# A nanobody against the bacterial TrpR-like protein YerC/YecD

Target sequence: MRKSQNQLNVSFKRQIEKTLAQAIADFNNLKEVNNFLKDFLTETEYEIFAKRLAVAYWLKKGRSYQNIKQNIKVSSATIAEVKQVMQKEGFKLALKKVEAEEWSNQWAERIMKFRKRIK

Starting nanobody, numbered sequentially along the chain: QVQLVESGGGLVQPGGSLRLSCAASGRDLDNDLLLAMAWFRQAPGQGLEAVATIELYFLDTVYADSVKGRFTISRDNSKNTLYLQMNSLRAEDTAVYYCAALASGRSLEDYWGQGTLVTVSS

Computed backbone of the complex, before any changes:
Amino acid sequence: MRKSQNQLNVSFKRQIEKTLAQAIADFNNLKEVNNFLKDFLTETEYEIFAKRLAVAYWLKKGRSYQNIKQNIKVSSATIAEVKQVMQKEGFKLALKKVEAEEWSNQWAERIMKFRKRIK
Amino acid sequence: QVQLVESGGGLVQPGGSLRLSCAASGRDLDNDLLLAMAWFRQAPGQGLEAVATIELYFLDTVYADSVKGRFTISRDNSKNTLYLQMNSLRAEDTAVYYCAALASGRSLEDYWGQGTLVTVSS
């Protein structure tokens, strides 16, 4: 009774999902990925995806629900949902990529480089 | 490619205040992700010191111990301007102050301004 007329054949569903993943994997740089996300997603979809990643990162770094709500503008229910799924391996991979952009060691290296220019 | 221009430096008496500005331009290219901005300073005969930083994804701010409670880093997102509000200035704050930005594009890039001189003297 509750089956949607929009359900896909399982084999074809897998095909279109993997084709999407392959297309994303074939992008070569941030400019291409940014253009894809901006044009392929609705504004609402893009905002949801971006906030989902940010909420997970802020939770991992120990921010409170109140702090996350105020800054990222999401509900407590959204934060709870993200917390439940952020331990999945695909989510861990995304968080590892965000963490690779952490900056304290990189500032130390840039300070050294800048000092050489000043002498 | 990002260009940074500092302003607001000058001569001030101890206990006074100054507000430094850093205008960022050249961000018409959407290729780069701006990750952090910072103020650094170099006093005569000394090395470069990080004064204050702001990480743009986590919104975390970090201050040198010598300036905590006296200096405040902030941004005007609508104008791409970084600020350093400096209160209760001391002679030891005399330095050239540099604005810096860290951006990720094809590779990790740092951008630096030419500096603005702050002199604190009676």
């Amino acid at each position: 009774m509750r089956k949607s007329q929009n359900q896909l054949n399982v084999s074809f569903k897998r095909q279109i999902e993997k084709t999407l993943a392959q297309a994303i994997a074939d992008f070569n740089n941030l400019k291409e990925v940014n253009n894809f996300l901006k044009d392929f997603l609705t504004e609402t979809e893009y905002e949801i995806f971006a906030k989902r990643l940010a909420v997970a990162y802020w939770l991992k770094k120990g921010r409170s629900y109140q702090n996350i709500k105020q800054n990222i503008k999401v509900s407590s229910a959204t934060i709870a949902e993200v917390k439940q799924v952020m331990q999945k391996e695909g989510f861990k991979l995304a968080l590892k990529k965000v963490e690779a952009e952490e900056w304290s060691n990189q500032w130390a290296e840039r300070i050294m480089k800048f000092r050489k220019r000043i002498k | 490619q990002v260009q940074l221009v500092e302003s607001g430096g000058g001569l001030v008496q101890p206990g006074g205040s100054l507000r430094l500005s850093c205008a960022a331009s050249g961000r018409d290219l959407d290729n780069d992700l701006l990750l952090a901005m910072a103020w650094f300073r170099q006093a005569p005969g000394q090395g470069l010191e990080a004064v204050a930083t702001i990480e743009l994804y986590f919104l975390d701010t970090v201050y040198a111990d010598s300036v905590k409670g006296r200096f405040t880093i902030s941004r005007d997102n609508s104008k791409n301007t970084l600020y350093l509000q400096m209160n209760s200035l001391r002679a030891e704050d005399t330095a050239v102050y540099y604005c810096a930005a860290l951006a990720s594009g094809r590779s990790l890039e740092d951008y630096w301004g030419q500096g603005t001189l702050v002199t604190v003297s009676s």

The structures and changes in binding described here were all predicted by computation rather than measured.

## Side chains of CDR1 and CDR2

The first variant, Leu59→Tyr in the binder's CDR2, was expected to hurt. The leucine had rested against target Trp58 and Asn71, whereas the tyrosine variant could not be placed reliably on the target. A longer, more rigid side chain may have fitted poorly there. The starting design remained the running best.

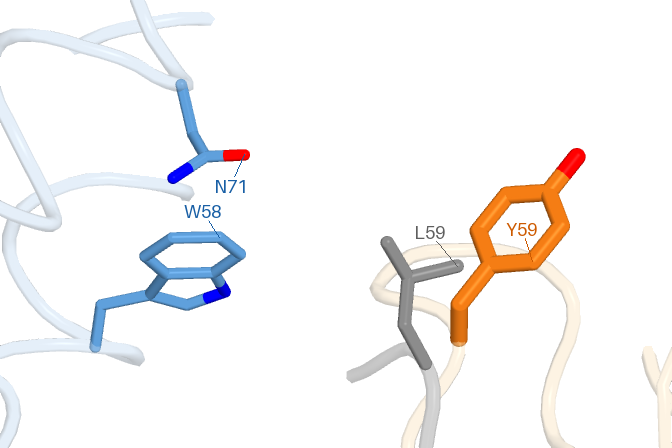
Binder Leu59→Tyr beside target Trp58 and Asn71, with the old side chain in gray, the new one in orange and target residues in blue. Each close-up shows one of several predicted models, with close polar atoms joined by dashes; some don't hold up in repeat predictions, and the text doesn't count them.

With Leu35→Glu in CDR1, the modelled interface deteriorated sharply. Leu35 had packed against target Trp103, and no convincing complex emerged with glutamate. The likely cost was putting a carboxylate, which prefers water, where a hydrocarbon had covered an indole ring.

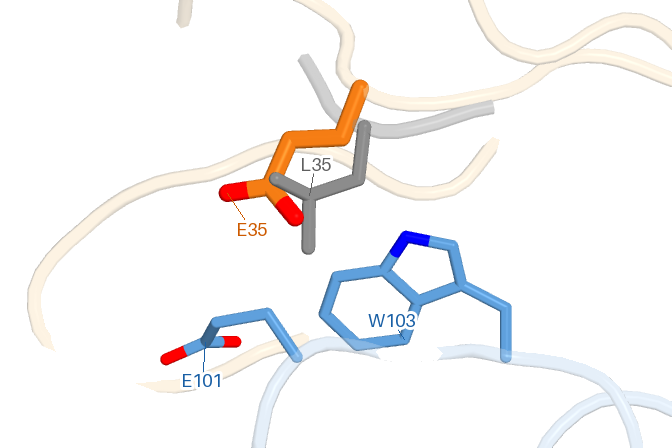
Leu35→Glu, with the variant overlaid on the earlier design's pose, near target Glu101 and Trp103.

Leu33→Tyr, in the same loop, was expected to hurt badly. The leucine had only grazed target Leu30, yet its replacement left the binding geometry uncertain. So slight a contact did not explain so large an effect, although the residue may have helped shape the loop.

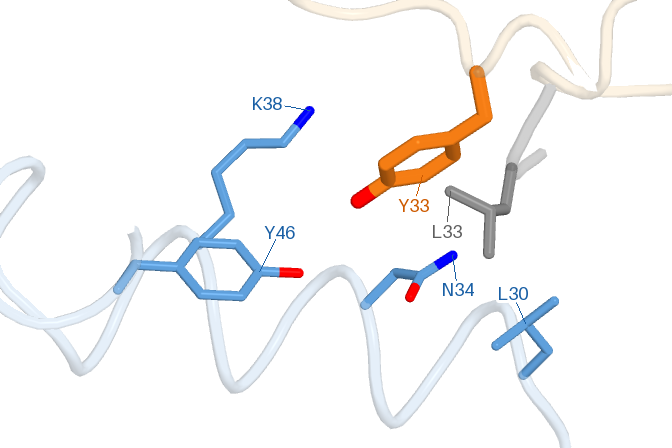
Leu33→Tyr with target Leu30, Asn34, Lys38 and Tyr46.

Ala36→Phe in CDR1 also caused a large deterioration of the modelled interface. The alanine had sat against target Trp103 and Trp107, and the variant had no well-defined placement. Where a methyl group already reached both tryptophans, there was probably no room for a phenyl ring.

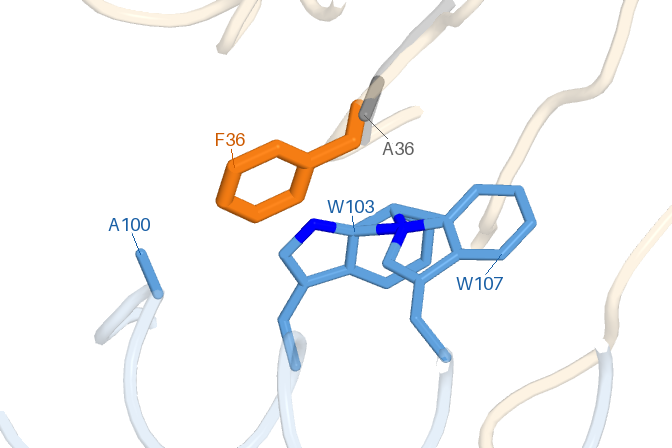
Ala36→Phe with target Ala100, Trp103 and Trp107.

In CDR2, Tyr57→Arg was expected to hurt. The binder's tyrosine had hydrogen-bonded to the backbone of target Ala54 and lain against Ala54, Val98 and the target's own Tyr57, while its main chain bonded to target Trp58. Arginine gave no dependable arrangement to inspect. It can donate hydrogen bonds, but presumably could not reproduce the ring's packing.

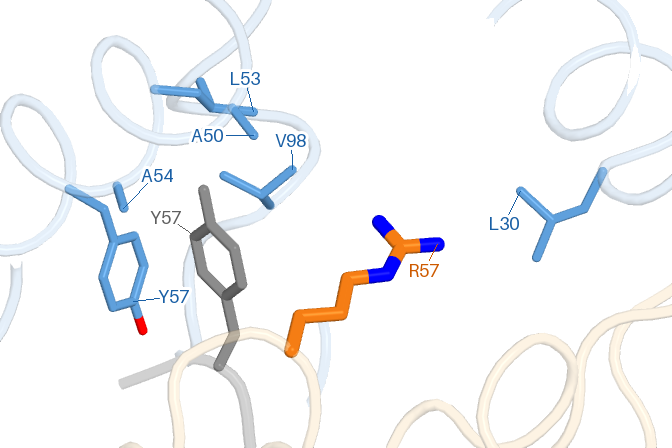
Binder Tyr57→Arg among target Leu30, Ala50, Leu53, Ala54, Tyr57 and Val98.

The modelled interface deteriorated with Ala38→Arg, at the end of CDR1. Ala38 had touched target Trp107, and with arginine the nanobody's position became uncertain. A long, charged side chain was probably hard to accommodate so close to the indole.

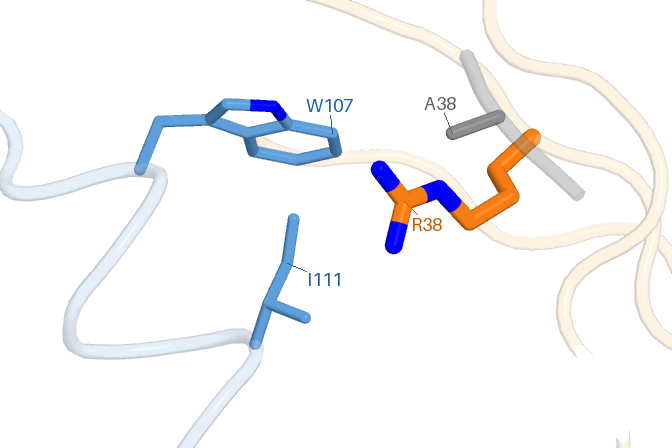
Ala38→Arg beside target Trp107 and Ile111.

## Polar groups across the three loops

Asp110→Ser in CDR3 was expected to hurt binding. The aspartate had formed a salt bridge with target Arg110, and the serine variant yielded no trustworthy complex. Serine is shorter and uncharged, so loss of the ion pair was the simplest reading.

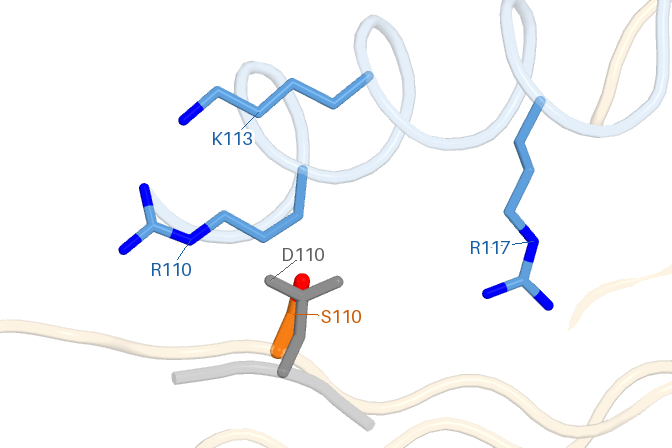
Binder Asp110→Ser with target Arg110, Lys113 and Arg117.

When the binder carried Tyr57→Leu, the modelled interface deteriorated severely. No clear binding geometry remained. Leucine is hydrophobic, but has neither a flat ring nor a hydroxyl to reach the backbone of target Ala54. Together with the arginine result, this suggested that the site favored aromatic packing and hydrogen bonding in one side chain.

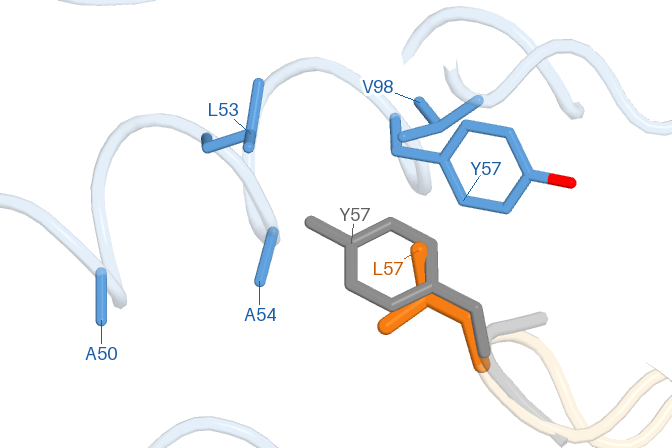
Binder Tyr57→Leu among target Ala50, Leu53, Ala54, Tyr57 and Val98.

Asn31→Ser in CDR1 was expected to hurt. The asparagine had leaned on target Lys31, and serine may have been too short to do the same, though the variant's placement was too uncertain to tell. The running best was still the starting design.

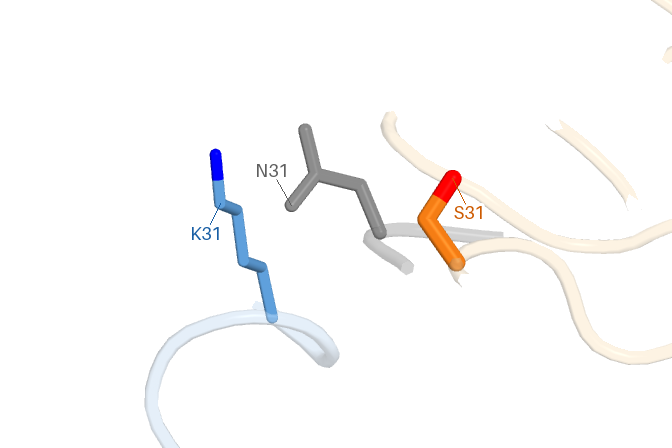
Binder Asn31→Ser next to target Lys31.

## Facing the target helix around Trp103

Glu55→Thr in CDR2 left the modelled interface about as favorable as before, and was not kept. The glutamate had lain against target Trp103, while threonine found no consistent partner. Binder Phe40 and Ala100 also lost contact with target Trp107, as did binder Tyr98 with target Phe114. Removing a charge near the target's glutamates may have offset the lost packing.

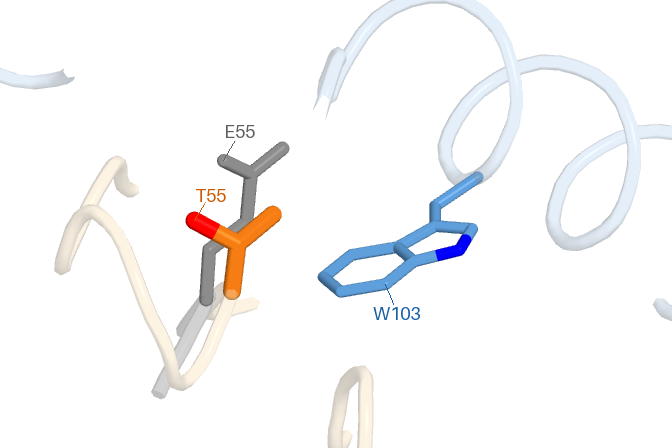
Glu55→Thr beside target Trp103.

With Glu55→Asn the modelled interface improved, and this variant became the running best. Asparagine gave up the packing on target Trp103 and only brushed target Glu102, while binder Tyr98 parted from target Ile118. These contacts did not account for the gain. Shedding negative charge beside an acidic stretch may have contributed, but threonine had done that too, so the amide's shape or polarity probably mattered as well.

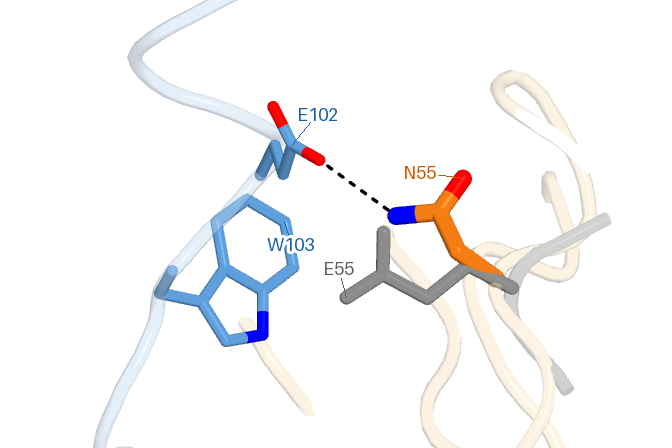
Glu55→Asn with target Glu102 and Trp103.

Ser104→Arg in CDR3, added on top of Asn55, was expected to help and was carried forward. The serine had scarcely reached target Leu30. Arginine instead lay against target Glu101 and formed a salt bridge with it, although binder Leu48 lost contact with target Arg115. Its reach and positive charge plausibly suited this acidic part of the helix.

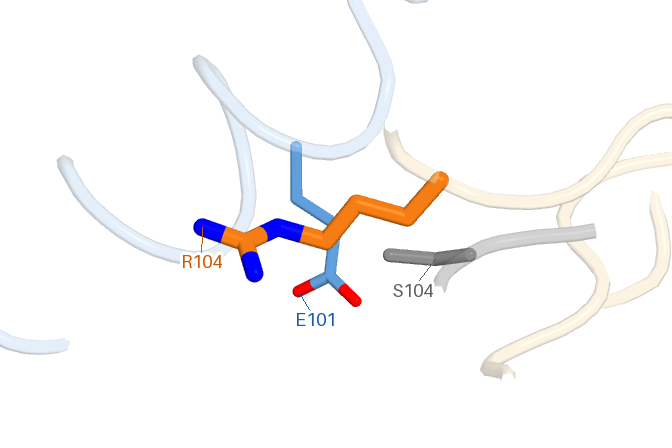
Binder Ser104→Arg beside target Glu101.

## CDR1 beside target Leu30 and Lys31

Asp32→Val improved the modelled interface, joining Asn55 and Arg104 in the running best. Both side chains made only glancing contact with target Leu30, and the differences appeared elsewhere. The main chain of binder Asp30 gained a hydrogen bond to target Asn34, binder Asn31 gained one to the backbone of target Lys31, and binder Phe58 reached target Ala100.

In exchange, binder Tyr57 and Phe58 lost their packing on target Val98 and Arg63, respectively, and the salt bridge from binder Arg104 to target Glu101 disappeared. Valine may have acted indirectly, its branched side chain favoring a loop shape that presented its neighbors better.

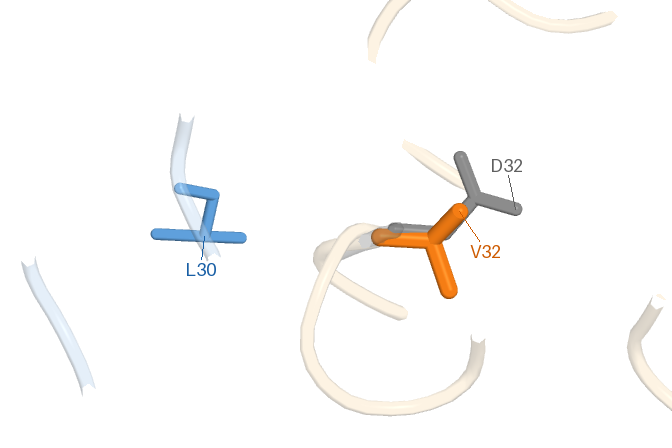
Asp32→Val near target Leu30.

Asn31→Ser, tried in this new background, was again expected to hurt. By now the asparagine hydrogen-bonded to the backbones of target Leu30 and Lys31, as well as packing against Lys31. Serine merely skimmed both residues, consistent with a side chain too short to replace the amide.

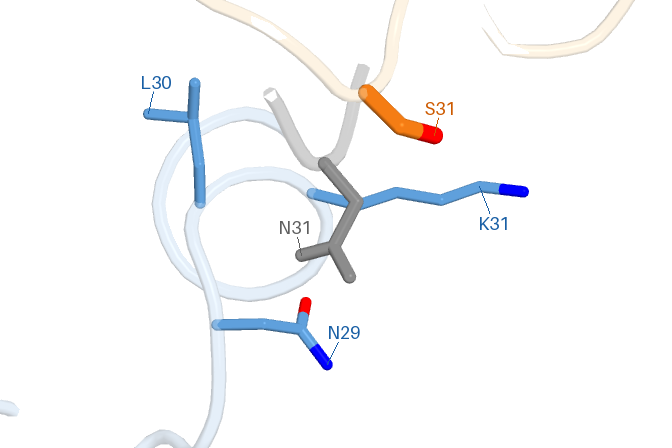
Binder Asn31→Ser with target Asn29, Leu30 and Lys31.

The modelled interface also deteriorated with Asn31→Asp. Aspartate kept the packing on target Lys31 but lost the hydrogen bonds. Binder Tyr57 regained target Val98, but binder Phe58 left target Ala100 and Ser104, and binder Asp60 lost its salt bridge to target Lys61. Aspartate has nearly asparagine's shape but cannot donate to a backbone carbonyl, which pointed to the amide NH₂ as the useful feature.

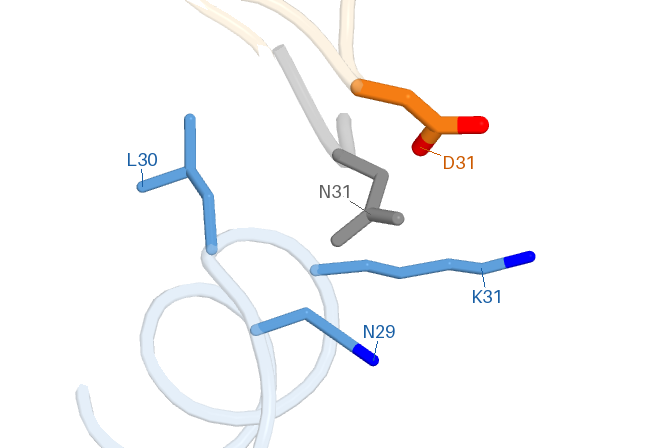
Binder Asn31→Asp with target Asn29, Leu30 and Lys31.

## CDR2 against target Trp107

Asn55→Asp was expected to hurt, leaving the running best unchanged. In that design Asn55 had come to rest on target Trp107. Aspartate held no steady contact, and binder Phe58 lost its packing on target Ala100 and Ser104. As with the original glutamate, a carboxylate seemed less suited to this aromatic and acidic neighborhood than a neutral amide.

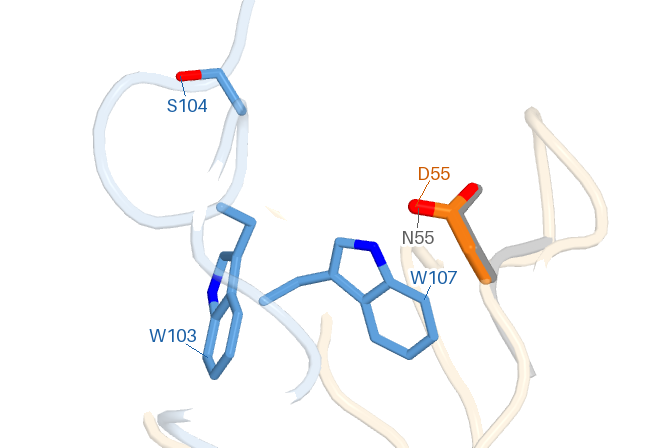
Asn55→Asp with target Trp103, Ser104 and Trp107.

## The interface as a whole

The best design overall carried Asp32→Val + Glu55→Asn + Ser104→Arg. Its modelled interface was greatly improved over the start and was predicted with confidence.

Final sequence: QVQLVESGGGLVQPGGSLRLSCAASGRDLDNVLLLAMAWFRQAPGQGLEAVATINLYFLDTVYADSVKGRFTISRDNSKNTLYLQMNSLRAEDTAVYYCAALARGRSLEDYWGQGTLVTVSS

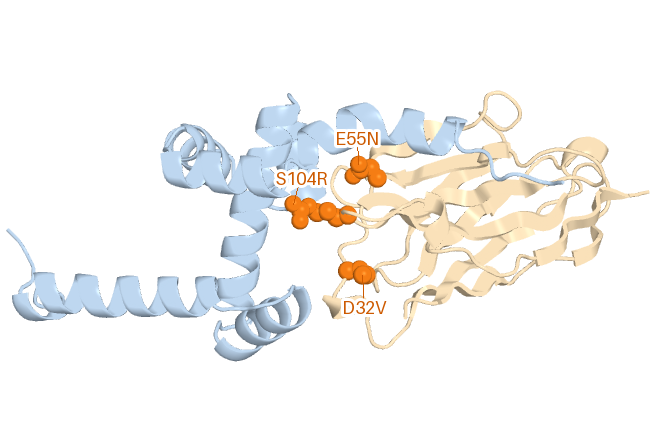
The final complex, with the target in pale blue, the binder in pale orange and side chains that differ from the start as orange spheres.

The predictions favored a largely nonpolar binder surface along the target's stretch from Trp103 to Phe114. In the final model, binder Leu35 covered target Trp103, while binder Ala36, Thr53, Asn55 and Val62 gathered around target Trp107. The binder's framework residues Phe40, Leu48 and Trp112 joined Leu108 and Glu109 of CDR3 against target Phe114. On a second patch, around target Tyr57 and Trp58, the binder presented Tyr57, Phe58 and Leu59, with its Asp60 pairing with target Lys61 and Arg63. Many of these positions were never varied, so their roles rested on modelled contacts alone.

Among the binder positions tested, the predictions favored tyrosine at 57, leucine at 33, 35 and 59, alanine at 36 and 38, asparagine at 31 and 55, and valine at 32. They also favored arginine at 104, which ended up hydrogen-bonded to the backbone of target Lys97. Aspartate was preferred to serine at 110 in the starting design, although its salt bridge was absent from the final model. They argued against negative charge at 31, 35 or 55, added bulk at 33, 36, 38 or 59, a shorter side chain at 31, and trading the tyrosine at 57 for leucine or arginine.